# Shaping a minibinder for a DsrE/DsrF-like protein

Our target is a DsrE/DsrF-like family protein from Verrucomicrobiota.

Target sequence: MTLKHILLPLFALTLTAAEPEVIPIQVRENLRIVYQVTDDAQHEGVNKGLFYARKLINTYQKQGIDPGQVHLHLVYHGTGIAAVVNDEARKRLGVGAANPNGGILAELVRRGVQVELCENTMQQKGVKPTELMPGVKLVVGAFPRLIDLQLQGFAYIKFE

Starting minibinder: MKFTIANNLDKKYSEEEQKEILKIVKEHGEKMKRYDTELDDVYMLTFKGIKIWVFFPKSEREKQ

Here is the predicted structure of the unmutated complex.
């Protein structure tokens, strides 16, 4: 028996860097979320509430969560009305720029997101119903709506 | 051509109204405000006093 070229398999002991554990998304069905959006603060050129609404939905979808399980409402009031009205109303409100949110609003409405505006805010700011972006719905009041949704079990996040 | 419509009244449009809307977009779409989203080419217009979005899905070959 010739032992001339015994090649032991080289076990490549790679030094794997220790990485922290990532806690996965644990609630994966009937995800009910409401965002309270109180102003027109922007992130990456769009209203912050809209930016993070799209990010949330995209995150859930990337994690394999059925889009039909995600029930997201955005409730606008206060100076947040400027995010969801046409350019004419936005200029009259003193924001001065075209509404940058048309594309992201359309995308989110198309994907089933409920975009809601406090009727009292609309009236107090002198905004007409015809000046709302398409798909924006009116609610009697922001606080009663937020209470209504939370009593129905919606998780709550505030944007200001 | 397939498209969907959004509006702030949840109004549903008859087949005849949908044909009217499509004709308006075909004839006047160059003058409308438009949005290019990941899934749709979107037109904004007023139809019978209601502001609407009309969503045209971007071309993909249908396998049906």
């Amino acid at each position: 028996m010739t032992l001339k070229h015994i090649l032991l398999p080289l076990f490549a002991l790679t030094l794997t860097a220790a990485e922290p554990e990532v806690i996965p998304i644990q609630v994966r069905e009937n995800l009910r979320i409401v965002y309270q959006v109180t102003d027109d603060a922007q992130h990456e050129g769009v209203n912050k509430g809209l930016f993070y609404a799209r990010k949330l939905i995209n995150t859930y979808q990337k994690q394999g969560i059925d889009p039909g399980q995600v029930h997201l409402h955005l409730v606008y009031h206060g100076t947040g009305i400027a995010a969801v009205v046409n350019d004419e109303a936005r200029k009259r409100l003193g924001v001065g720029a075209a509404n940058p949110n048309g594309g992201i609003l359309a995308e989110l409405v198309r994907r089933g997101v409920q975009v809601e505006l406090c009727e009292n805010t609309m009236q107090q700011k002198g905004v007409k119903p015809t000046e709302l972006m398409p798909g924006v719905k009116l609610v009697v009041g922001a606080f009663p709506r937020l209470i209504d949704l939370q009593l129905q079990g919606f998780a709550y996040i505030k944007f200001e | 051509m397939k498209f969907t419509i959004a509006n702030n009244l949840d109004k549903k449009y008859s087949e005849e109204e949908q044909k009217e809307i499509l004709k308006i977009v075909k004839e006047h779409g160059e003058k409308m405000k438009r949005y290019d989203t990941e899934l749709d080419d979107v037109y904004m217009l007023t139809f019978k006093g209601i502001k609407i979005w009309v969503f045209f899905p971007k071309s993909e070959r249908e396998k049906q």

Every structure and outcome we discuss is a computed prediction, and none is a laboratory measurement.

## 1. Tyrosine in place of Asp40

We begin with tyrosine in place of Asp40, a binder strand residue that lies against the target's Arg110 and forms a salt bridge with it. Once tyrosine is in the sequence, predicted affinity is far lower, and no reliable bound arrangement emerges. A neutral ring cannot supply the charge that pairs with arginine, which probably explains the loss. Aspartate stays.

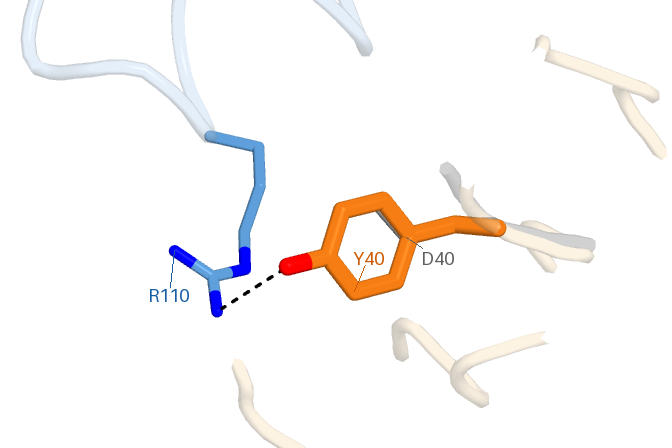
Tyrosine in place of Asp40 near the target's Arg110, with the old side chain gray, the new one orange and target residues blue. These views use one predicted model apiece and draw its polar contacts as dashes; the text counts only contacts that most of the models share.

## 2. Glutamate in place of Asn8

In a binder loop, Asn8 rests against the target's Gly135 and Val136. Once glutamate is introduced here, the design is predicted to bind much more weakly. Only the Gly135 contact remains. A longer, charged side chain may fit this target loop less well than a compact amide, so we keep asparagine.

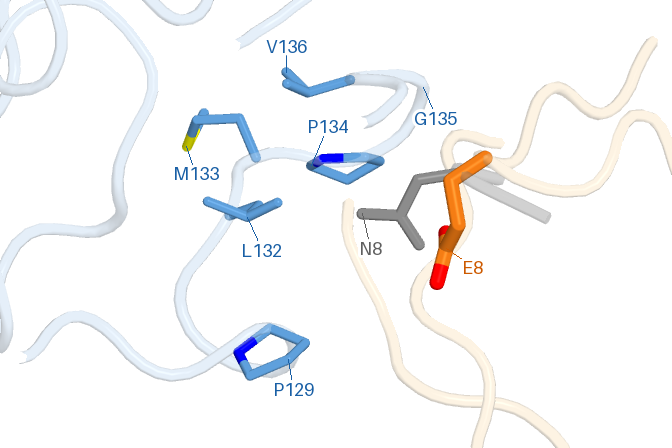
Glutamate in place of Asn8, beside the target loop that includes Gly135 and Val136.

## 3. Glycine in place of Ala6

Ala6, on the binder's first strand, just brushes the target's Val109 and Pro134. Here glycine lowers predicted binding. The Val109 contact disappears, and although the binder's Lys51 gains a hydrogen bond to the backbone of the target's Thr130, that does not compensate. Glycine's flexibility may also loosen the strand. Alanine remains.

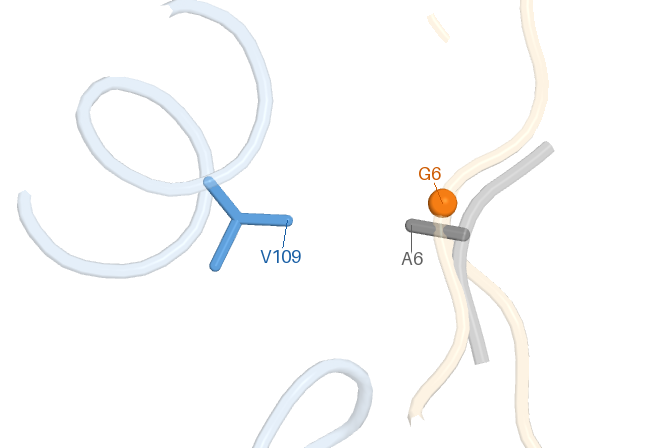
Glycine in place of Ala6, near the target's Val109.

## 4. Valine in place of Phe55

On the binder's fourth strand, Phe55 lies over Ala106 and Arg110 of a target helix. Once valine is in the sequence, computed affinity falls sharply, and the binder cannot be placed with confidence. Valine is hydrophobic too, but presumably too short to cover what the ring covers. We stay with phenylalanine.

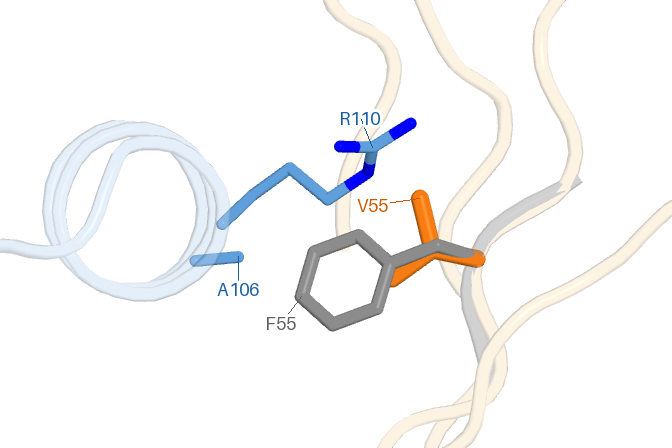
Valine in place of Phe55, overlaid on the earlier design's pose beside the target's Ala106 and Arg110.

## 5. Serine in place of Thr37

Thr37 sits in a binder loop and leans on the target's Glu107. Once serine is introduced, the design becomes a weaker binder in the prediction. Serine only grazes the target's Gly103 and Glu107, and the binder's Asn8 loses contact with the target's Val136. Both side chains carry a hydroxyl, so threonine's methyl group likely makes the difference. We keep it.

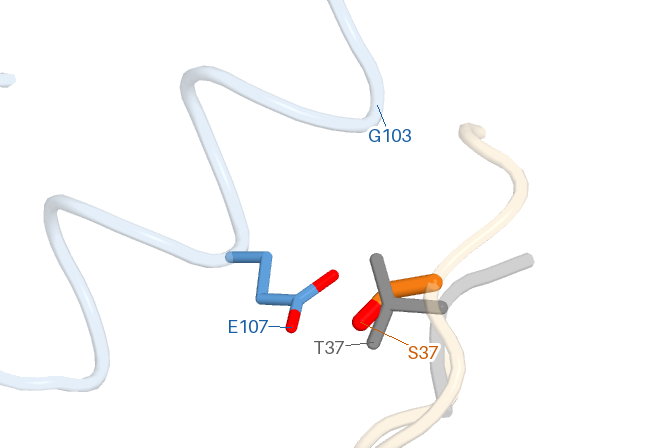
Serine in place of Thr37, with the target's Gly103 and Glu107.

## 6. Valine in place of Ile52

The binder's Ile52, on the fourth strand, makes only glancing contact with the target's Pro134. Here valine greatly lowers predicted binding, leaving no trustworthy model of the complex. So slight a contact hardly explains this. Perhaps the larger side chain supports the binder's own fold. The starting sequence is still the best design so far.

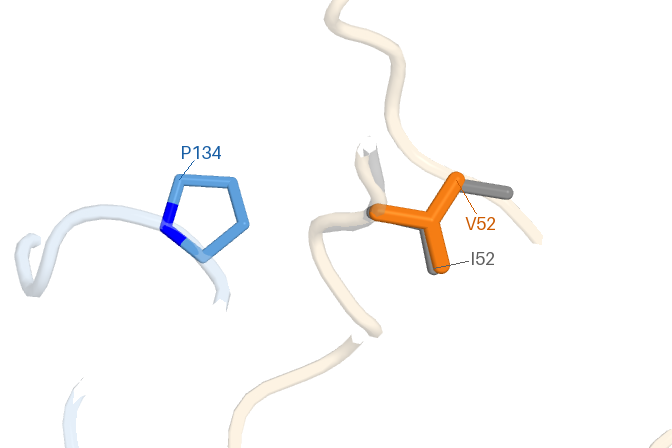
Valine in place of Ile52, near the target's Pro134.

## 7. Isoleucine in place of Asn8

We return to the binder's Asn8, next to the target's Gly135 and Val136. Once isoleucine is in the sequence, expected affinity is lower. The new side chain trades those neighbors for the target's Pro129 and Leu132. Together with glutamate, this suggests that the site prefers a small, neutral polar group, and asparagine stays.

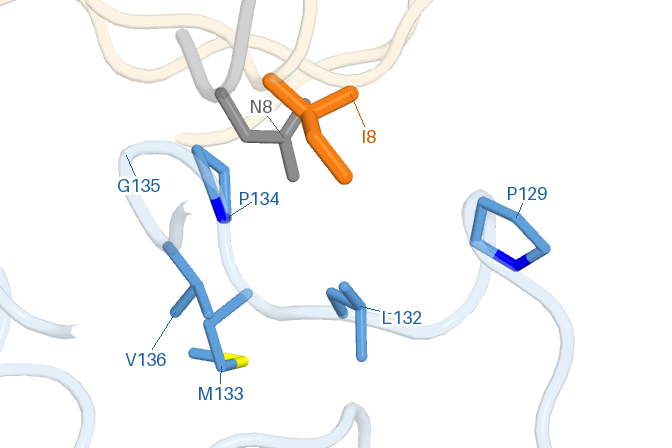
Isoleucine in place of Asn8, with target residues including Pro129, Leu132, Gly135 and Val136.

## 8. Phenylalanine in place of Trp53

From the binder's fourth strand, Trp53 reaches a hydrophobic target patch made of Leu105, Ala106, Val109, Met133 and Pro134. Once phenylalanine is introduced, the design becomes a tighter binder by prediction.

The smaller ring keeps Leu105, Ala106 and Pro134 but gives up Val109 and Met133. Meanwhile, the binder's Met44 picks up the target's Met133, and the binder's Asn8 leaves the target's Gly135 and hydrogen-bonds to the backbone of Val136. Less bulk may let the neighbors settle closer. We carry Phe53 forward.

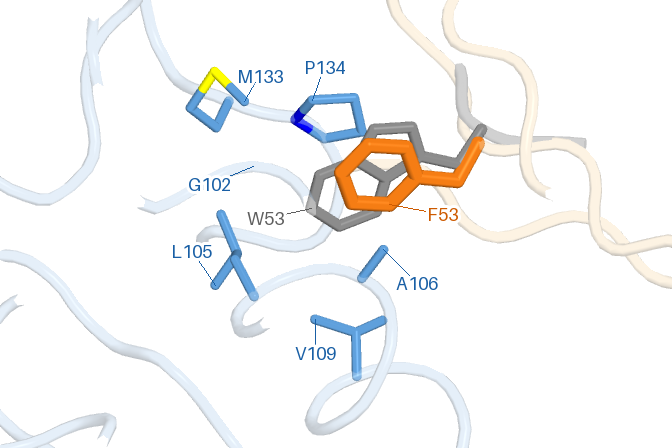
Phenylalanine in place of Trp53, among the target's Leu105, Ala106, Val109, Met133 and Pro134.

## 9. Leucine in place of Ile52

Now we put leucine in place of the binder's Ile52, which skims the target's Pro134. Here the change raises predicted binding. Leucine touches Pro134 just as lightly, so the contacts offer no explanation. It keeps the volume that valine lacks, and its different branching may suit the binder's interior. Leu52 joins Phe53 in the best design so far.

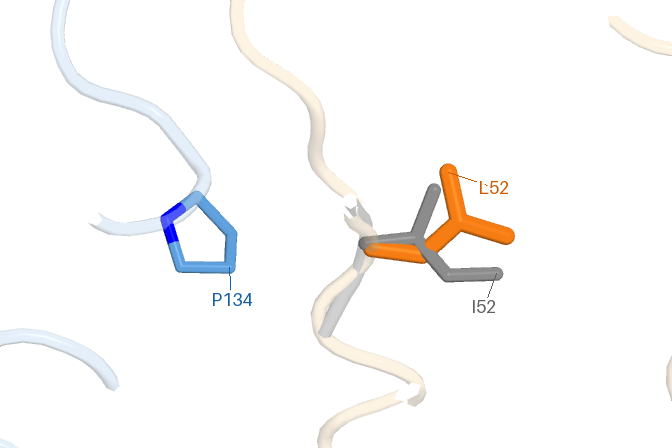
Leucine in place of Ile52, near the target's Pro134.

## 10. Glutamine in place of Met44

Met44, on the binder's third strand, now nestles against the target's Met133 and Pro134. Once glutamine is in the sequence, predicted affinity is much lower, and the binder's position becomes uncertain. The side chains are similar in length, so the likely problem is a polar amide against a nonpolar surface. Methionine stays.

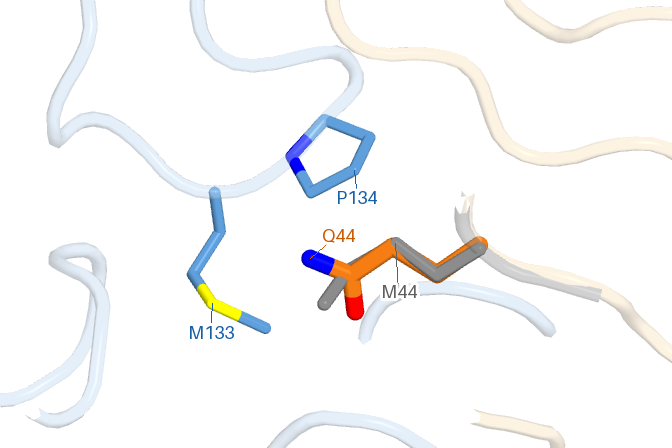
Glutamine in place of Met44, beside the target's Met133 and Pro134.

## 11. Tryptophan in place of Phe53

The binder's Phe53 contacts the target's Leu105, Ala106 and Pro134, and we now try tryptophan with Leu52 present. Once it is introduced, the design is expected to bind more weakly. Tryptophan regains the target's Val109 and Met133, while the binder's Met44 loses Met133. The large ring seems to crowd its neighbor, so touching more of the target need not help. We keep Phe53.

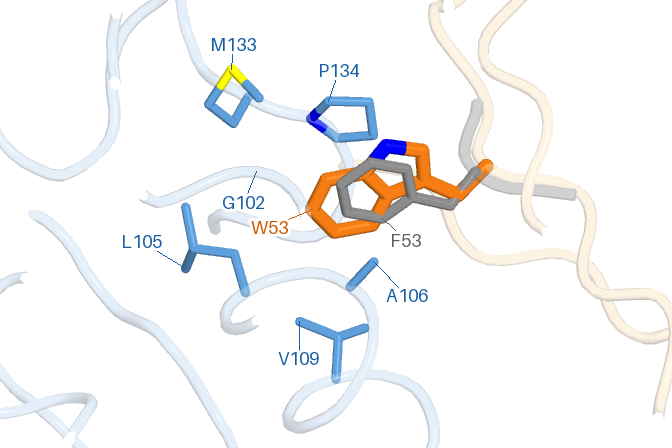
Tryptophan in place of Phe53, among the target's Leu105, Ala106, Val109, Met133 and Pro134.

## 12. Threonine in place of Tyr35

Tyr35, on the binder's second strand, covers Gly102 and Gly103 of the target helix. Here threonine lowers predicted binding drastically, and no convincing complex forms in the model. Glycines leave the helix backbone exposed, offering a flat surface that a ring can probably cover much better than a short, branched side chain. Tyrosine remains.

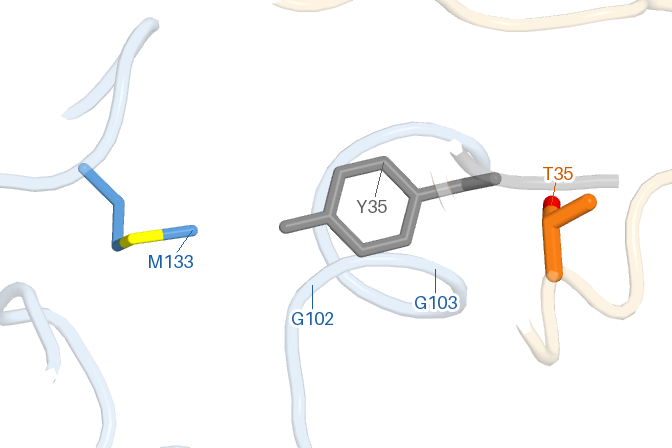
Threonine in place of Tyr35, overlaid on the earlier design's pose near the target's Gly102, Gly103 and Met133.

## 13. Glutamine in place of Glu38

In a binder loop, Glu38 sits close to the target's Glu107, negative charge beside negative charge. Once glutamine is in the sequence, computed affinity is far lower, with no dependable placement of the binder. The contacts do not explain this, since removing a repulsion ought to help. Glutamate may serve the binder's own loop, and we retain it.

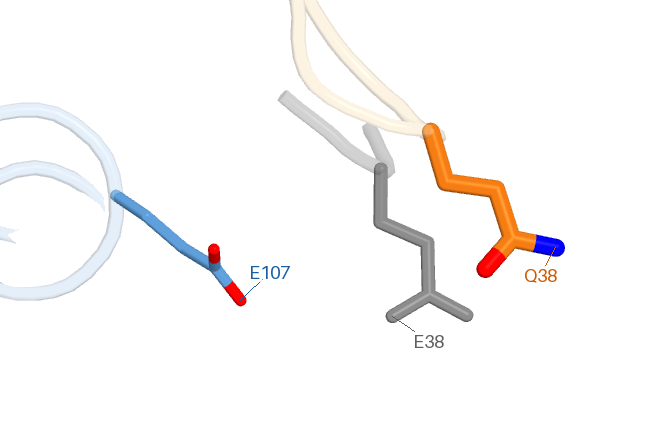
Glutamine in place of Glu38, overlaid on the earlier design's pose beside the target's Glu107.

## 14. Histidine in place of Ala6

Back at the binder's Ala6, the methyl group is only just within reach of the target's Val109 and Pro134. Once histidine is introduced, the design becomes a weaker binder in the model. Histidine presses more fully against Val109, but the light Pro134 contact goes. With glycine also unfavorable, this spot seems to want a small side chain, and alanine stays.

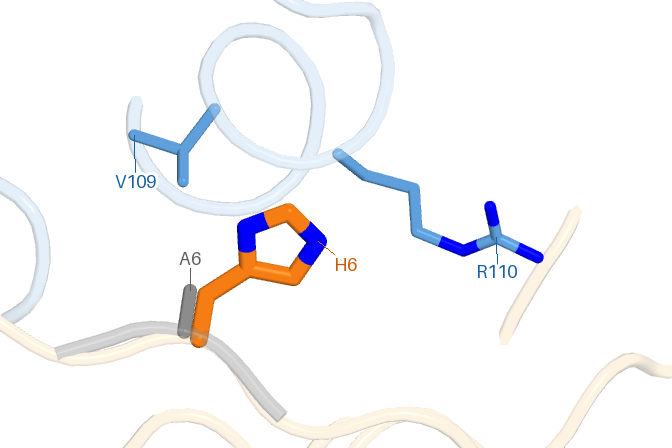
Histidine in place of Ala6, near the target's Val109 and Arg110.

## 15. Proline in place of Lys51

In the best design so far, Lys51 on the binder's fourth strand hydrogen-bonds to the backbone of the target's Thr130. Here proline raises predicted binding. The hydrogen bond is gone, and the ring tucks against the target's Thr130 and Pro134. A compact, rigid contact may be worth more than a polar bond from a flexible lysine. We carry Pro51 forward with Leu52 and Phe53.

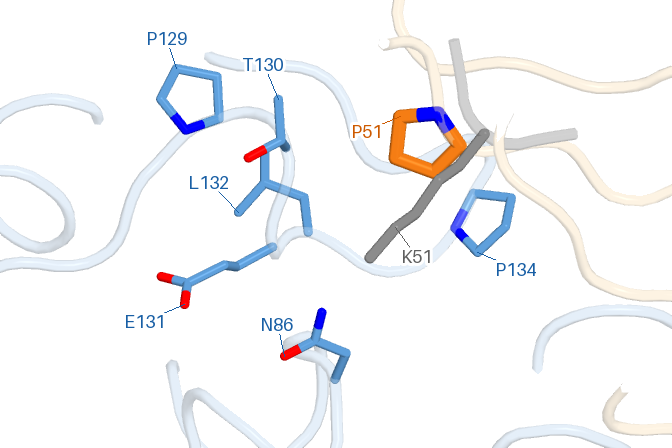
Proline in place of Lys51, with target residues including Thr130 and Pro134.

## 16. Arginine in place of Phe53

Next comes arginine in place of the binder's Phe53, whose ring meets the target's Leu105, Ala106 and Pro134. Once arginine is in the sequence, expected affinity drops steeply, and the bound arrangement is no longer credible. Burying a charge in this hydrophobic patch is probably too costly. Phenylalanine stays.

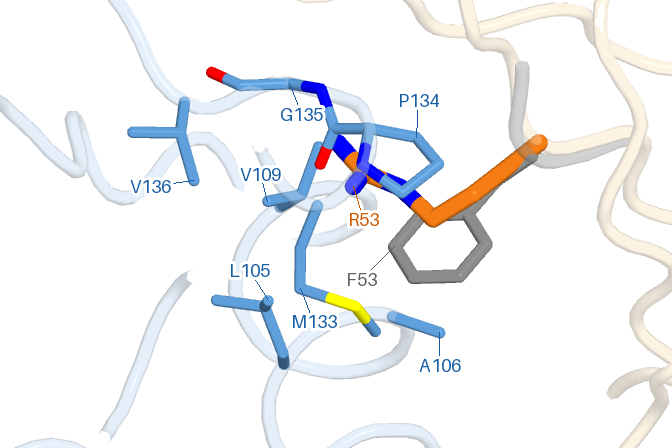
Arginine in place of Phe53, overlaid on the earlier design's pose near the target's Leu105, Ala106 and Pro134.

## 17. Leucine in place of Phe53

We also try leucine in place of the binder's Phe53, facing the same Leu105, Ala106 and Pro134 on the target. Once it is introduced, the design is predicted to bind far more weakly, and its position is again unresolved. Hydrophobicity alone seems insufficient. The substitutions here point to a flat aromatic ring of moderate size, so we keep phenylalanine.

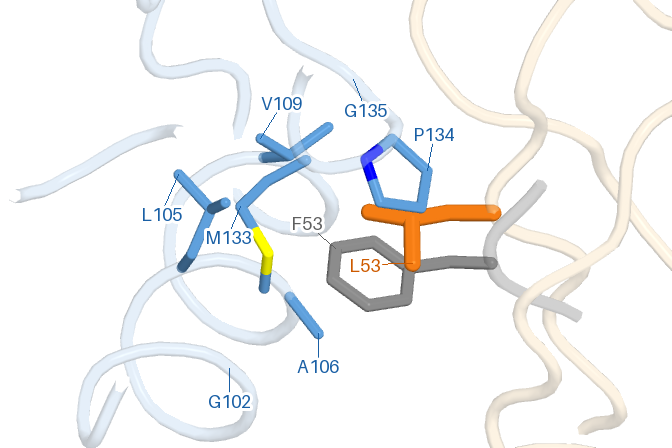
Leucine in place of Phe53, among target residues including Leu105, Ala106 and Pro134.

## 18. Leucine in place of Tyr35

The binder's Tyr35 spans the target's Gly102 and Gly103. Here leucine lowers predicted binding by a wide margin. It reaches only Gly102, while the binder's Thr37 picks up the target's Gly103 and the binder's Glu38 moves away from the target's Glu107. Easing that repulsion does not rescue the variant. Like threonine, leucine apparently cannot replace a broad ring, and tyrosine stays.

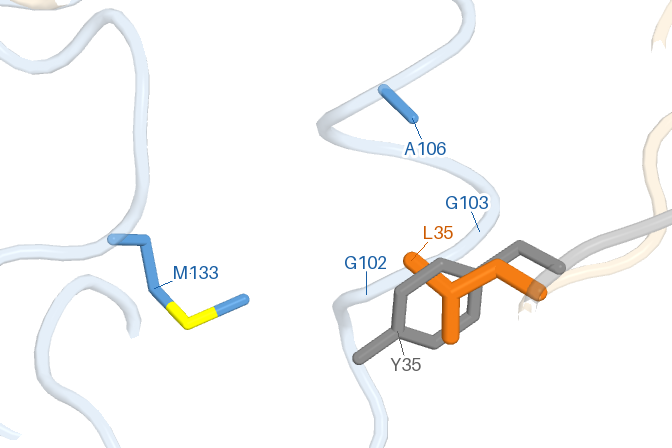
Leucine in place of Tyr35, near the target's Gly102, Gly103, Ala106 and Met133.

## What this target wants

The best design overall has proline in place of Lys51, leucine in place of Ile52 and phenylalanine in place of Trp53. It is predicted to bind far better than the starting design, with a confidently modelled interface.

Final minibinder: MKFTIANNLDKKYSEEEQKEILKIVKEHGEKMKRYDTELDDVYMLTFKGIPLFVFFPKSEREKQ

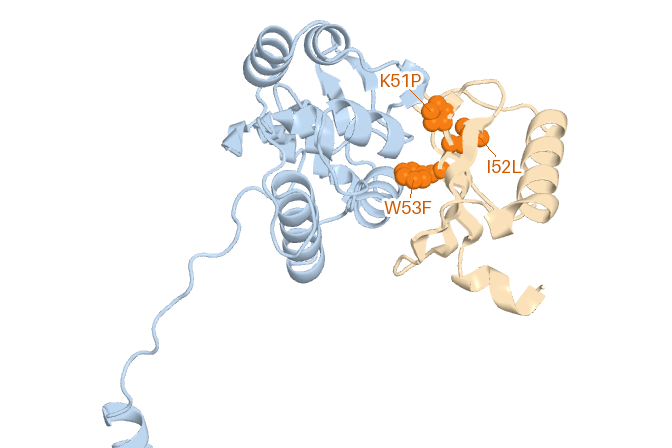
The whole final complex, with the target pale blue, the binder pale orange and the side chains that differ from the start as orange spheres.

The predictions favor aromatic rings along the target helix: the binder's Tyr35 over Gly102 and Gly103, its Phe53 against Leu105, Ala106 and nearby Pro134, and its Phe55 over Ala106 and Arg110. Around the target's Met133 and Pro134 they favor nonpolar side chains, the binder's Met44 and Pro51, with Leu52 perhaps helping from within the fold and Ala6 staying small.

Among the polar positions, they favor the binder's Asp40 paired with the target's Arg110, and its Thr37 and Glu38 beside the target's Glu107, though the need for that glutamate is unexplained. They also favor the binder's Asn8, which ends up hydrogen-bonded to the backbone of the target's Met133 and Val136. Other contacts persist untested: the binder's Val42 meets the target's Ala106, and its Asp10 and Lys33 form salt bridges with the target's Lys137 and Asp87, respectively.

The predictions argue against swapping these rings for aliphatic side chains, putting polar or charged groups on the hydrophobic patch, and giving up the salt bridge to the target's Arg110. They also warn against adding bulk simply to gain contact, because this surface appears to reward side chains that fit well together.